# A nanobody against a bacterial DUF4143 domain-containing protein

The target, a bacterial DUF4143 domain-containing protein or possibly one domain of it: MSYYRTPAGVEIDFIIETAKRRPGSDPRVVAVEVKRAERWDRAWEKALLSLSASAGVKVERMIGVYCGTRAYRFGDVQVWPVADFVKALYGGDVF

The starting nanobody: QVQLVESGGGLVQAGGSLKVSCAASGRTVFNLNMAWFRQAPGKEREFVSGISFVGSTDYADSVKGRFTISRDNTKNTVSLQMDSLKPEDTAVYYCAADVKNDYAGYDPSDYDYWGQGTQVTVSS

This is the structural model for those sequences.
């Protein structure tokens, strides 16, 4: 896992490379933005969307994690309750 | 774009157990809301159990405590373990998938992808 700052200065909490990079190809990643709030704010998706639009990386999944109870889908961004996200990590279902 | 294939149906005595499985291709099952529906002859297709894309599960009242839905991403399968089976559980069981809702819905119209069904028969 690594911390990443986009060319526009937008920060993403976690970027996880999901497969070994082939020479000459872009890395494939899952990008995760984590918030301590109990209510999701759509503005927090900007960092994920900015990374997904960037050259030099292929973003397979964009995941927002928060302290609420409901899951949402906003286009290609999946929003997960932290409890569900931790269970999925434990089971190997995220990466 | 998503294909679903059920298996594991069969004949079982009342009180017995059976596991039906649904193999998904074209997408991984962890990105799908998935559900089991069932239909007895002359009856409407009814919700049995669902599992959301984040792993949240739900059950029809008639099967709560007897049926367990689970997902295995390594096999791209969703399974329904059916225990304490009753003759009224006899039906064709259908696997269904949805890529657009936030939860595993209860209505057949919530699902765009369907399997062919697998027959479960519970003898008394």
């Amino acid at each position: 896992m690594s911390y990443y700052r986009t060319p526009a200065g937008v920060e993403i909490d976690f970027i996880i490379e999901t497969a070994k990079r082939r020479p000459g190809s872009d890395p494939r990643v899952v990008a995760v933005e984590v918030k301590r709030a109990e209510r999701w704010d759509r503005a927090w998706e900007k960092a994920l969307l900015s990374l997904s639009a960037s050259a030099g990386v292929k973003v397979e999944r964009m995941i927002g994690v928060y302290c609420g109870t409901r899951a949402y889908r906003f286009g290609d961004v999946q929003v997960w309750p932290v409890a569900d996200f931790v269970k999925a990590l434990y089971g190997g279902d995220v990466f | 774009q998503v294909q679903l294939v059920e298996s594991g149906g069969g004949l079982v005595q009342a009180g017995g157990s059976l596991k039906v499985s649904c193999a998904a291709s074209g997408r991984t099952v962890f990105n799908l809301n998935m559900a089991w529906f069932r239909q007895a002859p002359g009856k409407e297709r009814e919700f049995v159990s669902g599992i959301s894309f984040v792993g949240s599960t739900d059950y029809a009242d008639s099967v709560k405590g007897r049926f367990t839905i689970s997902r295995d991403n390594t096999k791209n399968t969703v399974s329904l373990q059916m225990d304490s089976l009753k003759p009224e559980d006899t039906a064709v069981y259908y696997c269904a998938a949805d890529v657009k809702n936030d939860y595993a819905g209860y209505d057949p119209s919530d699902y765009d992808y369907w399997g062919q069904g697998t027959q479960v028969t519970v003898s008394s």

The site comprised strand residues R61, Y72, R73, Q78, W80 and P81 of the target, nearby loop residues including T69, A71 and D93, and D84 on a helix. Both chains are numbered sequentially, with no antibody scheme.

In the starting nanobody, CDR1 placed F30 against the target's R61 and N31 against R73 and Q78. CDR2 laid F53 and V54 over a patch around A71, and CDR3 met the stretch from R70 to R73. The nanobody's framework residue N73, not to be confused with the target's R73, hydrogen-bonded to D93.

All structures and effects here were computed, and none was confirmed by experiment. A script chose the mutations, and each trial was compared with the parent sequence, meaning the best design up to that point.

## Around the target's R73

Trial 1 made V99D in CDR3, and the predicted affinity climbed. Like the valine, the aspartate hydrogen-bonded to the target's R73 through its backbone. A negative charge near that arginine plausibly helped, although no salt bridge appeared. The gain came despite the nanobody's R27 now lying close to R73, a pairing of like charges. V99D entered the parent sequence.

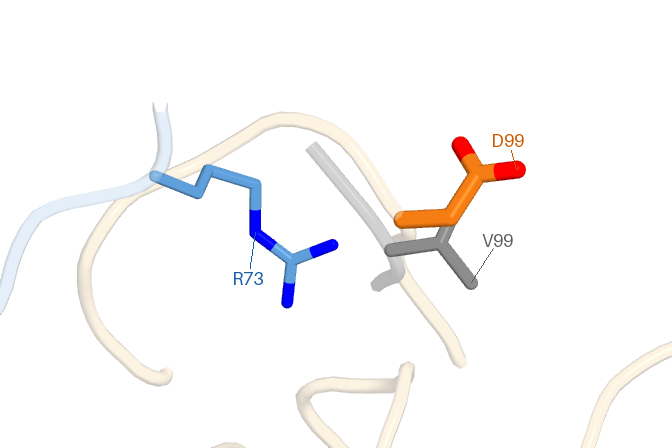
V99D beside the target's R73, with the old side chain gray, the new one orange and target residues blue. Here and below, any dashes link polar atoms that lie close in one sampled model; the discussion ignores those that don't recur across predictions.

Trial 2 tested N31V in CDR1, and according to the prediction the variant bound worse than the parent. The asparagine had made a backbone hydrogen bond to the target's R73 and another hydrogen bond to Q78. Valine has no polar side chain to offer Q78, which may explain the loss, but the model could not place this variant reliably.

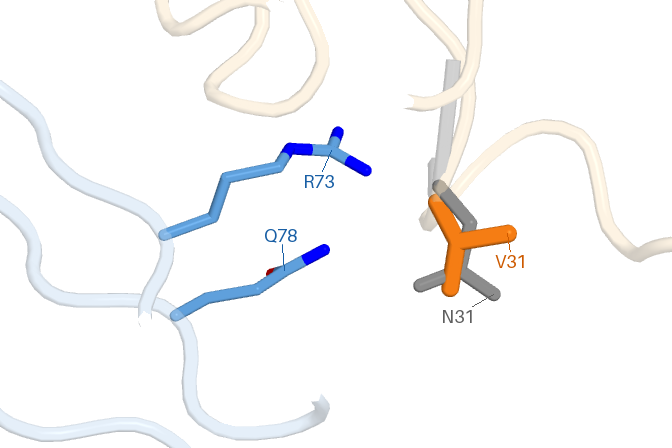
N31V with the target's R73 and Q78.

## The CDR2 patch and its neighboring loops

What F53Y did in trial 3 was reduce predicted binding sharply. F53 of CDR2 had packed against the target's A71, R73 and Q78, and with tyrosine there no dependable complex emerged. The only difference is a hydroxyl, so I suspect the ring sat too snugly to accept an extra polar atom.

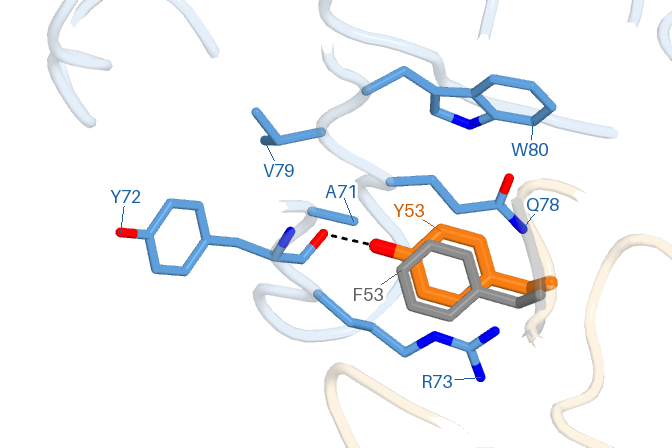
F53Y among the target's A71, Y72, R73, Q78 and W80.

According to the structural model, F53W in trial 4 greatly decreased binding. Tryptophan is aromatic too, but its double ring is broader, and the binding geometry became uncertain. Being aromatic was apparently not enough to fit between the target's A71, R73 and Q78.

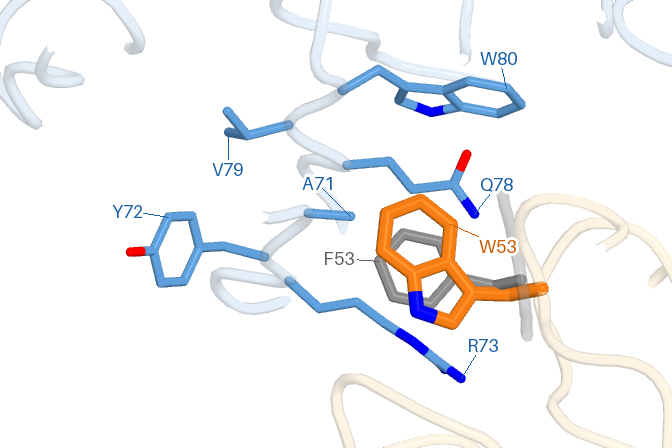
F53W against the target's A71, R73, Q78 and W80.

Trial 5 combined F30V/D99S/K100D/D102F, which pushed predicted binding far downward. In the parent, F30 lay against the target's R61 and D93, with its backbone bonded to Q78. D99 bonded to R73, K100 only grazed it, and D102 rested on Y72 while hydrogen-bonding to the backbone of R73. The variant had no convincing placement, and the loss could not be pinned on any one mutation.

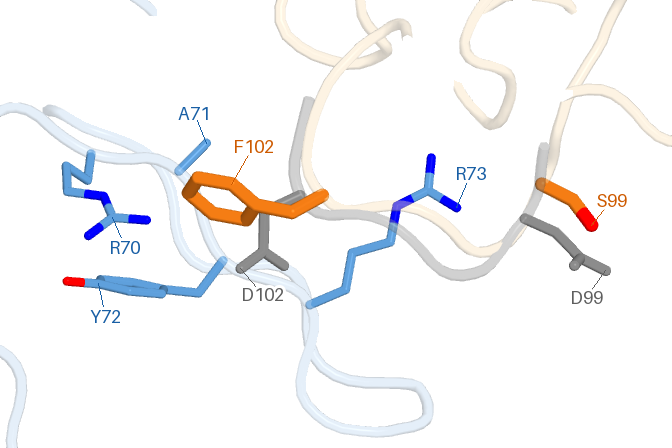
D102F and D99S near the target's R70, A71, Y72 and R73.

With D102Y alone, in trial 6, the predicted affinity fell steeply, and the model no longer settled on a binding mode. This CDR3 aspartate had been short enough to sit against the target's Y72 while bonding to the main chain of R73. A bulky ring probably could not reproduce that close polar approach.

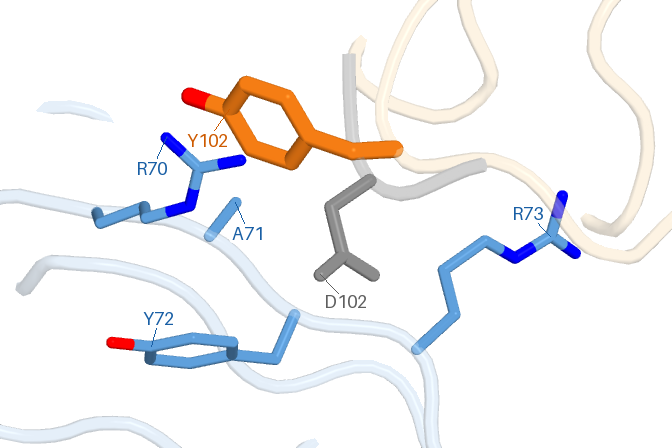
D102Y beside the target's R70 to R73.

The F53R variant of trial 7 was predicted to bind far worse than the parent, with no trustworthy arrangement of the chains. It traded the ring lying on the target's A71, R73 and Q78 for a flexible, positive side chain. Lost packing and repulsion from R73 were both plausible causes.

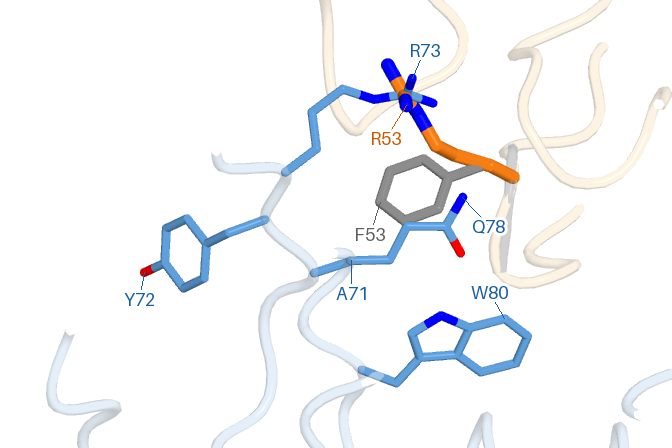
F53R, laid onto the earlier design's pose, with the target's A71, R73, Q78 and W80.

Trial 8 introduced F30I/L32M/F53Y/D102G, and the computed effect was a large reduction in binding, with the complex left ill defined. L32 had scarcely reached the target's R73, but the other mutations altered the residues lying on R61, A71 and Y72. F53Y had done comparable damage alone, so this trial said little about its companions.

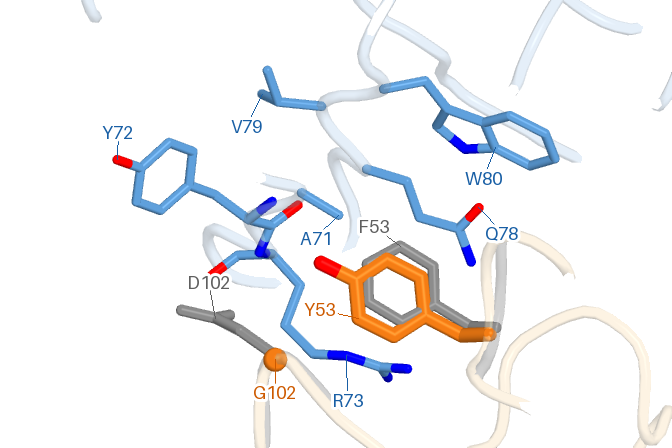
F53Y and D102G, laid onto the earlier design's pose, near the target's A71, Y72, R73 and Q78.

In the model, F30R/N31D/V54L/K100Q in trial 9 greatly weakened binding and gave no reliable docking. It put an arginine where F30 had met the target's R61, changed the residue bonded to Q78, and enlarged V54, which had fitted against A71, W80 and D84. K100 had been marginal to the interface. Charge repulsion or crowding could have contributed, but the four changes were not separated.

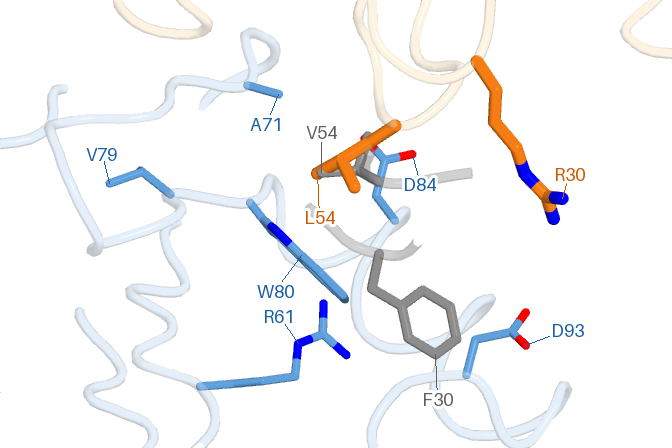
V54L and F30R with the target's R61, A71, W80, D84 and D93.

## CDR3 and the adjoining CDR2 and CDR1 positions

D102L, in trial 10, drove predicted binding a long way down, and the nanobody's position became doubtful. Leucine branches like aspartate, but its side chain cannot hydrogen-bond. Together with D102Y, this suggested that the spot beside the target's Y72 and the R73 backbone needed a compact polar group.

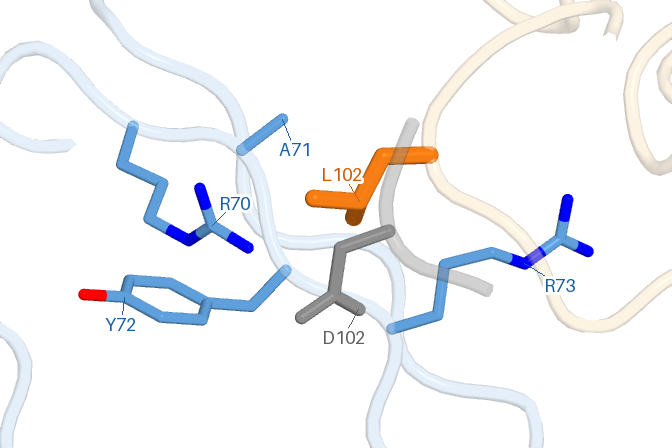
D102L next to the target's R70, A71, Y72 and R73.

When trial 11 made D99T, the predicted affinity dropped. Threonine kept the backbone hydrogen bond to the target's R73, so the contacts did not explain the difference. Both neutral residues examined singly here, valine and threonine, ranked below aspartate, consistent with a benefit from its charge or from losing a branch next to the backbone.

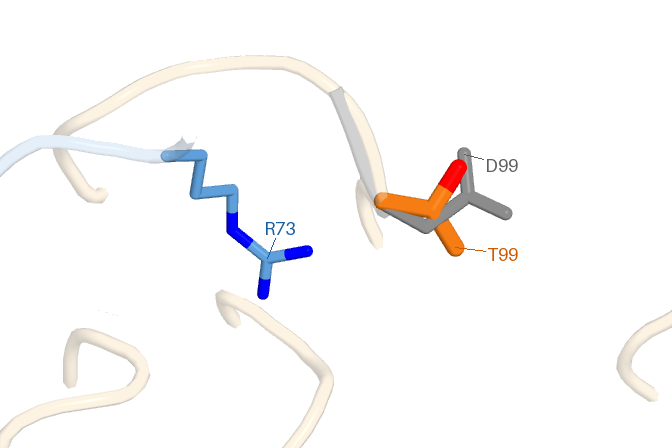
D99T beside the target's R73.

Trial 12 tested V54P in CDR2, and the prediction had it binding far worse than the parent. Valine had packed on the target's A71, W80 and D84, whereas the proline variant found no well-defined fit. Proline restricts the backbone and removes its amide hydrogen, so it may have distorted the loop that also carries F53.

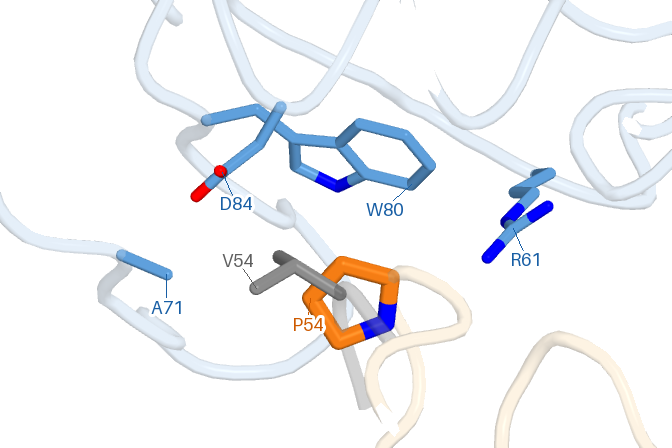
V54P with the target's R61, A71, W80 and D84.

What N101T did in trial 13 was lower predicted binding. The backbone of N101 in CDR3 had hydrogen-bonded to the target's R73, and threonine made only glancing contact. Since the bond came from the main chain, the side chain presumably acted indirectly, through the shape of the loop.

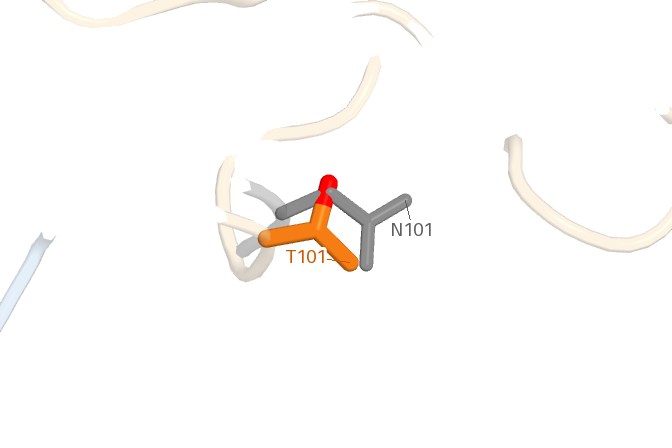
N101T, with no target residue near enough to be drawn.

According to the model, N101Y in trial 14 also decreased binding. Tyrosine likewise lost the backbone bond to the target's R73 and offered no real packing in return. The hydrogen bond from the nanobody's framework N73 to the target's D93 disappeared too, hinting at a small shift across the interface.

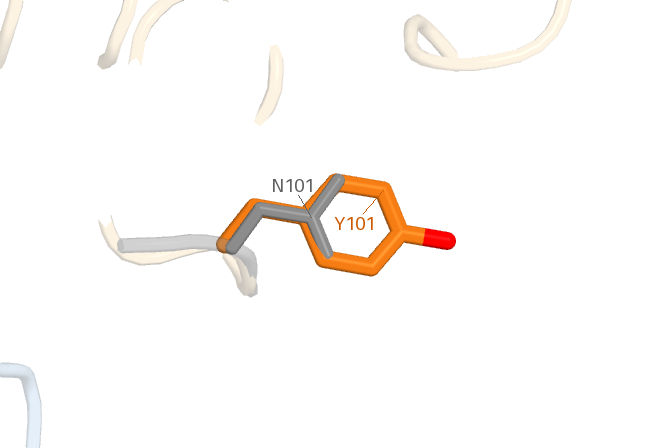
N101Y, with no target residue in drawing range.

N33D in trial 15 pushed predicted binding downward and left the pose in doubt. N33 of CDR1 had only brushed the target's R73, so its contacts did not account for the result. It may have supported the nanobody's own loops. An acid near that arginine was evidently not an automatic gain.

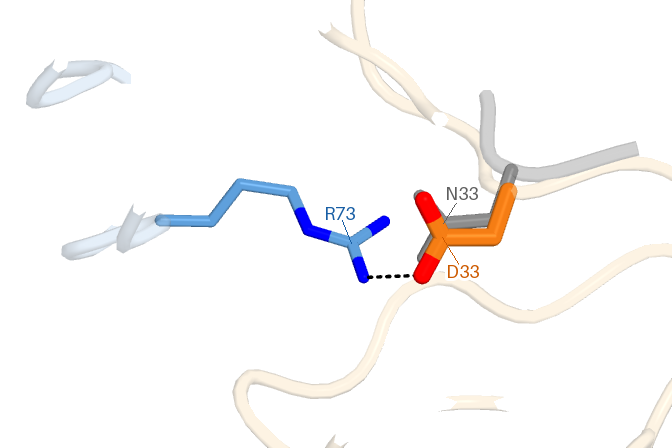
N33D near the target's R73.

## The rim at T69 and D84

With S56R in CDR2, in trial 16, the predicted affinity rose. The serine had made no consistent contact with the target. Arginine reached D84, packed against it and formed a salt bridge, and it also hydrogen-bonded to the backbone of T69. Its length and charge seemed to recruit new partners without replacing an existing contact. S56R joined V99D in the parent sequence.

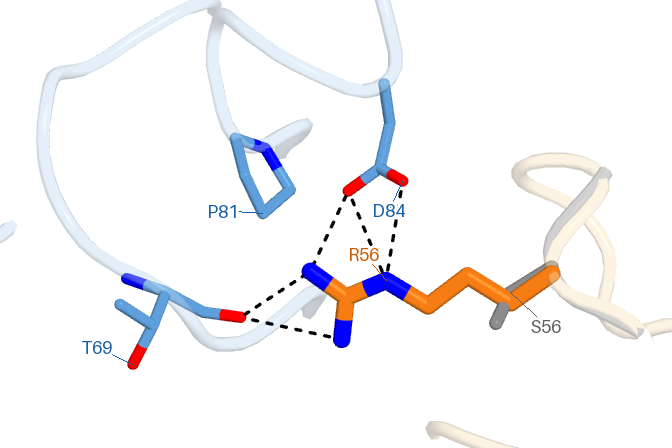
S56R with the target's T69, P81 and D84.

## The R61 side and CDR3

Trial 17 combined T28P/F30Y/K100E/N101R, and the variant was predicted to bind better than the parent. Y30 kept the phenylalanine's packing on the target's R61 and its backbone bond to Q78. Position 28 stayed off the target, while 100 and 101 only skimmed R73 before and after. The backbone bond from N101 had already faded in this parent, so it was apparently dispensable.

The contacts therefore did not explain the gain. Proline might have stiffened CDR1, or glutamate might have suited the positive surface, but no mutation could be credited individually. All four were carried forward.

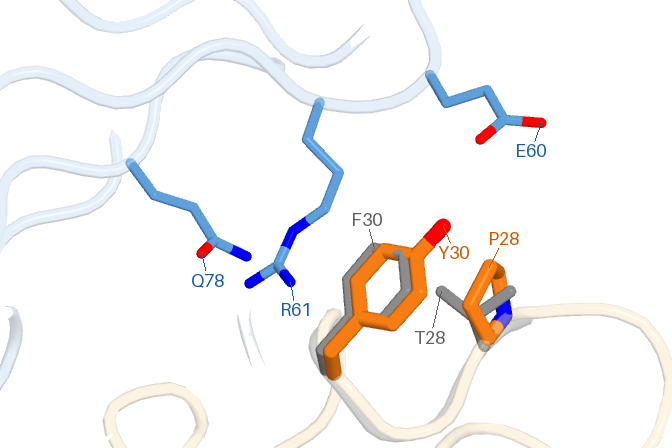
F30Y and T28P near the target's E60, R61 and Q78.

What D102N did in trial 18 was leave predicted binding about where it had been. Like aspartate, asparagine packed on the target's A71 and Y72 and hydrogen-bonded to the backbone of R73. Set beside the leucine and tyrosine variants, this implied that size and hydrogen bonding mattered more here than charge. The parent kept D102.

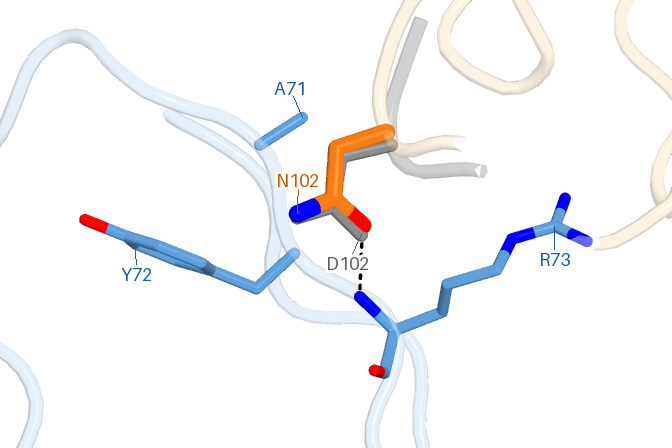
D102N against the target's A71, Y72 and R73.

According to the structural model, Y30M in trial 19 decreased binding. Methionine still lay on the target's R61 and also touched D93, but the backbone hydrogen bond to Q78 was gone. A flat ring, which can stack against arginine, may have held CDR1 in register better than a flexible chain did. Y30 was retained.

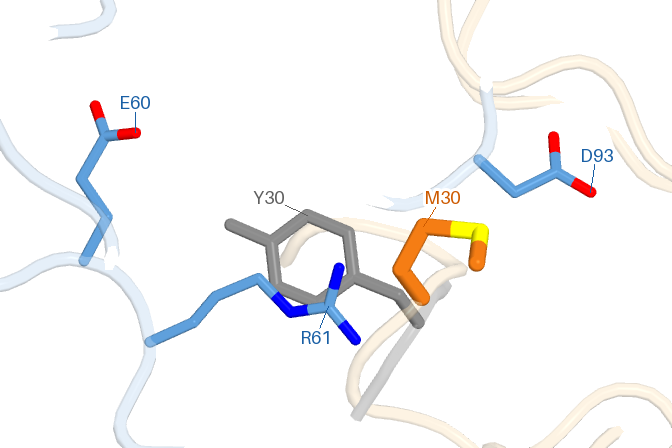
Y30M with the target's E60, R61 and D93.

## What the target wants from a binder

The best design was that of trial 17, carrying T28P/F30Y/S56R/V99D/K100E/N101R. It was predicted to bind far better than the starting nanobody, and its interface was modelled with confidence.

Its sequence: QVQLVESGGGLVQAGGSLKVSCAASGRPVYNLNMAWFRQAPGKEREFVSGISFVGRTDYADSVKGRFTISRDNTKNTVSLQMDSLKPEDTAVYYCAADDERDYAGYDPSDYDYWGQGTQVTVSS

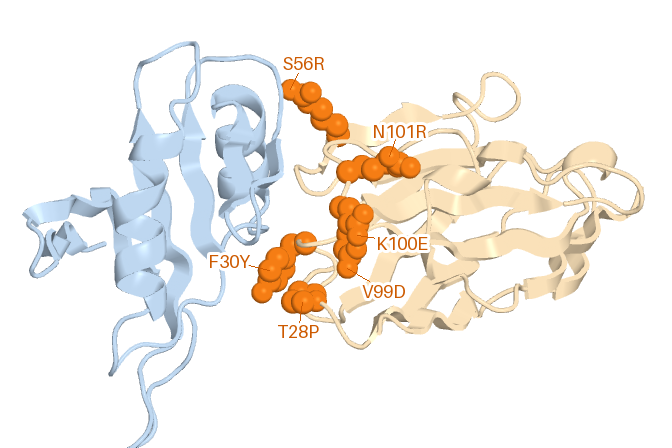
The final complex, with the target pale blue, the nanobody pale orange and side chains differing from the start as orange spheres.

The predictions favored a closely fitted CDR2 core. That meant phenylalanine at 53, against the target's A71, Y72, R73 and Q78, and valine at 54, against A71, W80 and D84. Beside them, arginine at 56 extended the interface to D84 and the backbone of T69.

In CDR1 they favored an aromatic ring at 30 on the target's R61, and asparagine at 31 bonding to R73 and Q78. In CDR3 they favored aspartate at 99 near R73, and aspartate or asparagine at 102 to meet the R73 backbone. The nanobody's framework N73 added a hydrogen bond to the backbone of D93. P28, E100 and R101 were supported only as part of a group with Y30.

The predictions argued most strongly against tyrosine, tryptophan or arginine at 53, proline at 54, and leucine or tyrosine at 102. They also disfavored methionine at 30, valine at 31, aspartate at 33, threonine at 99, and threonine or tyrosine at 101. Overall, they favored preserving the core packing and the hydrogen bonds around the target's R73 and Q78, while adding contacts from the rim.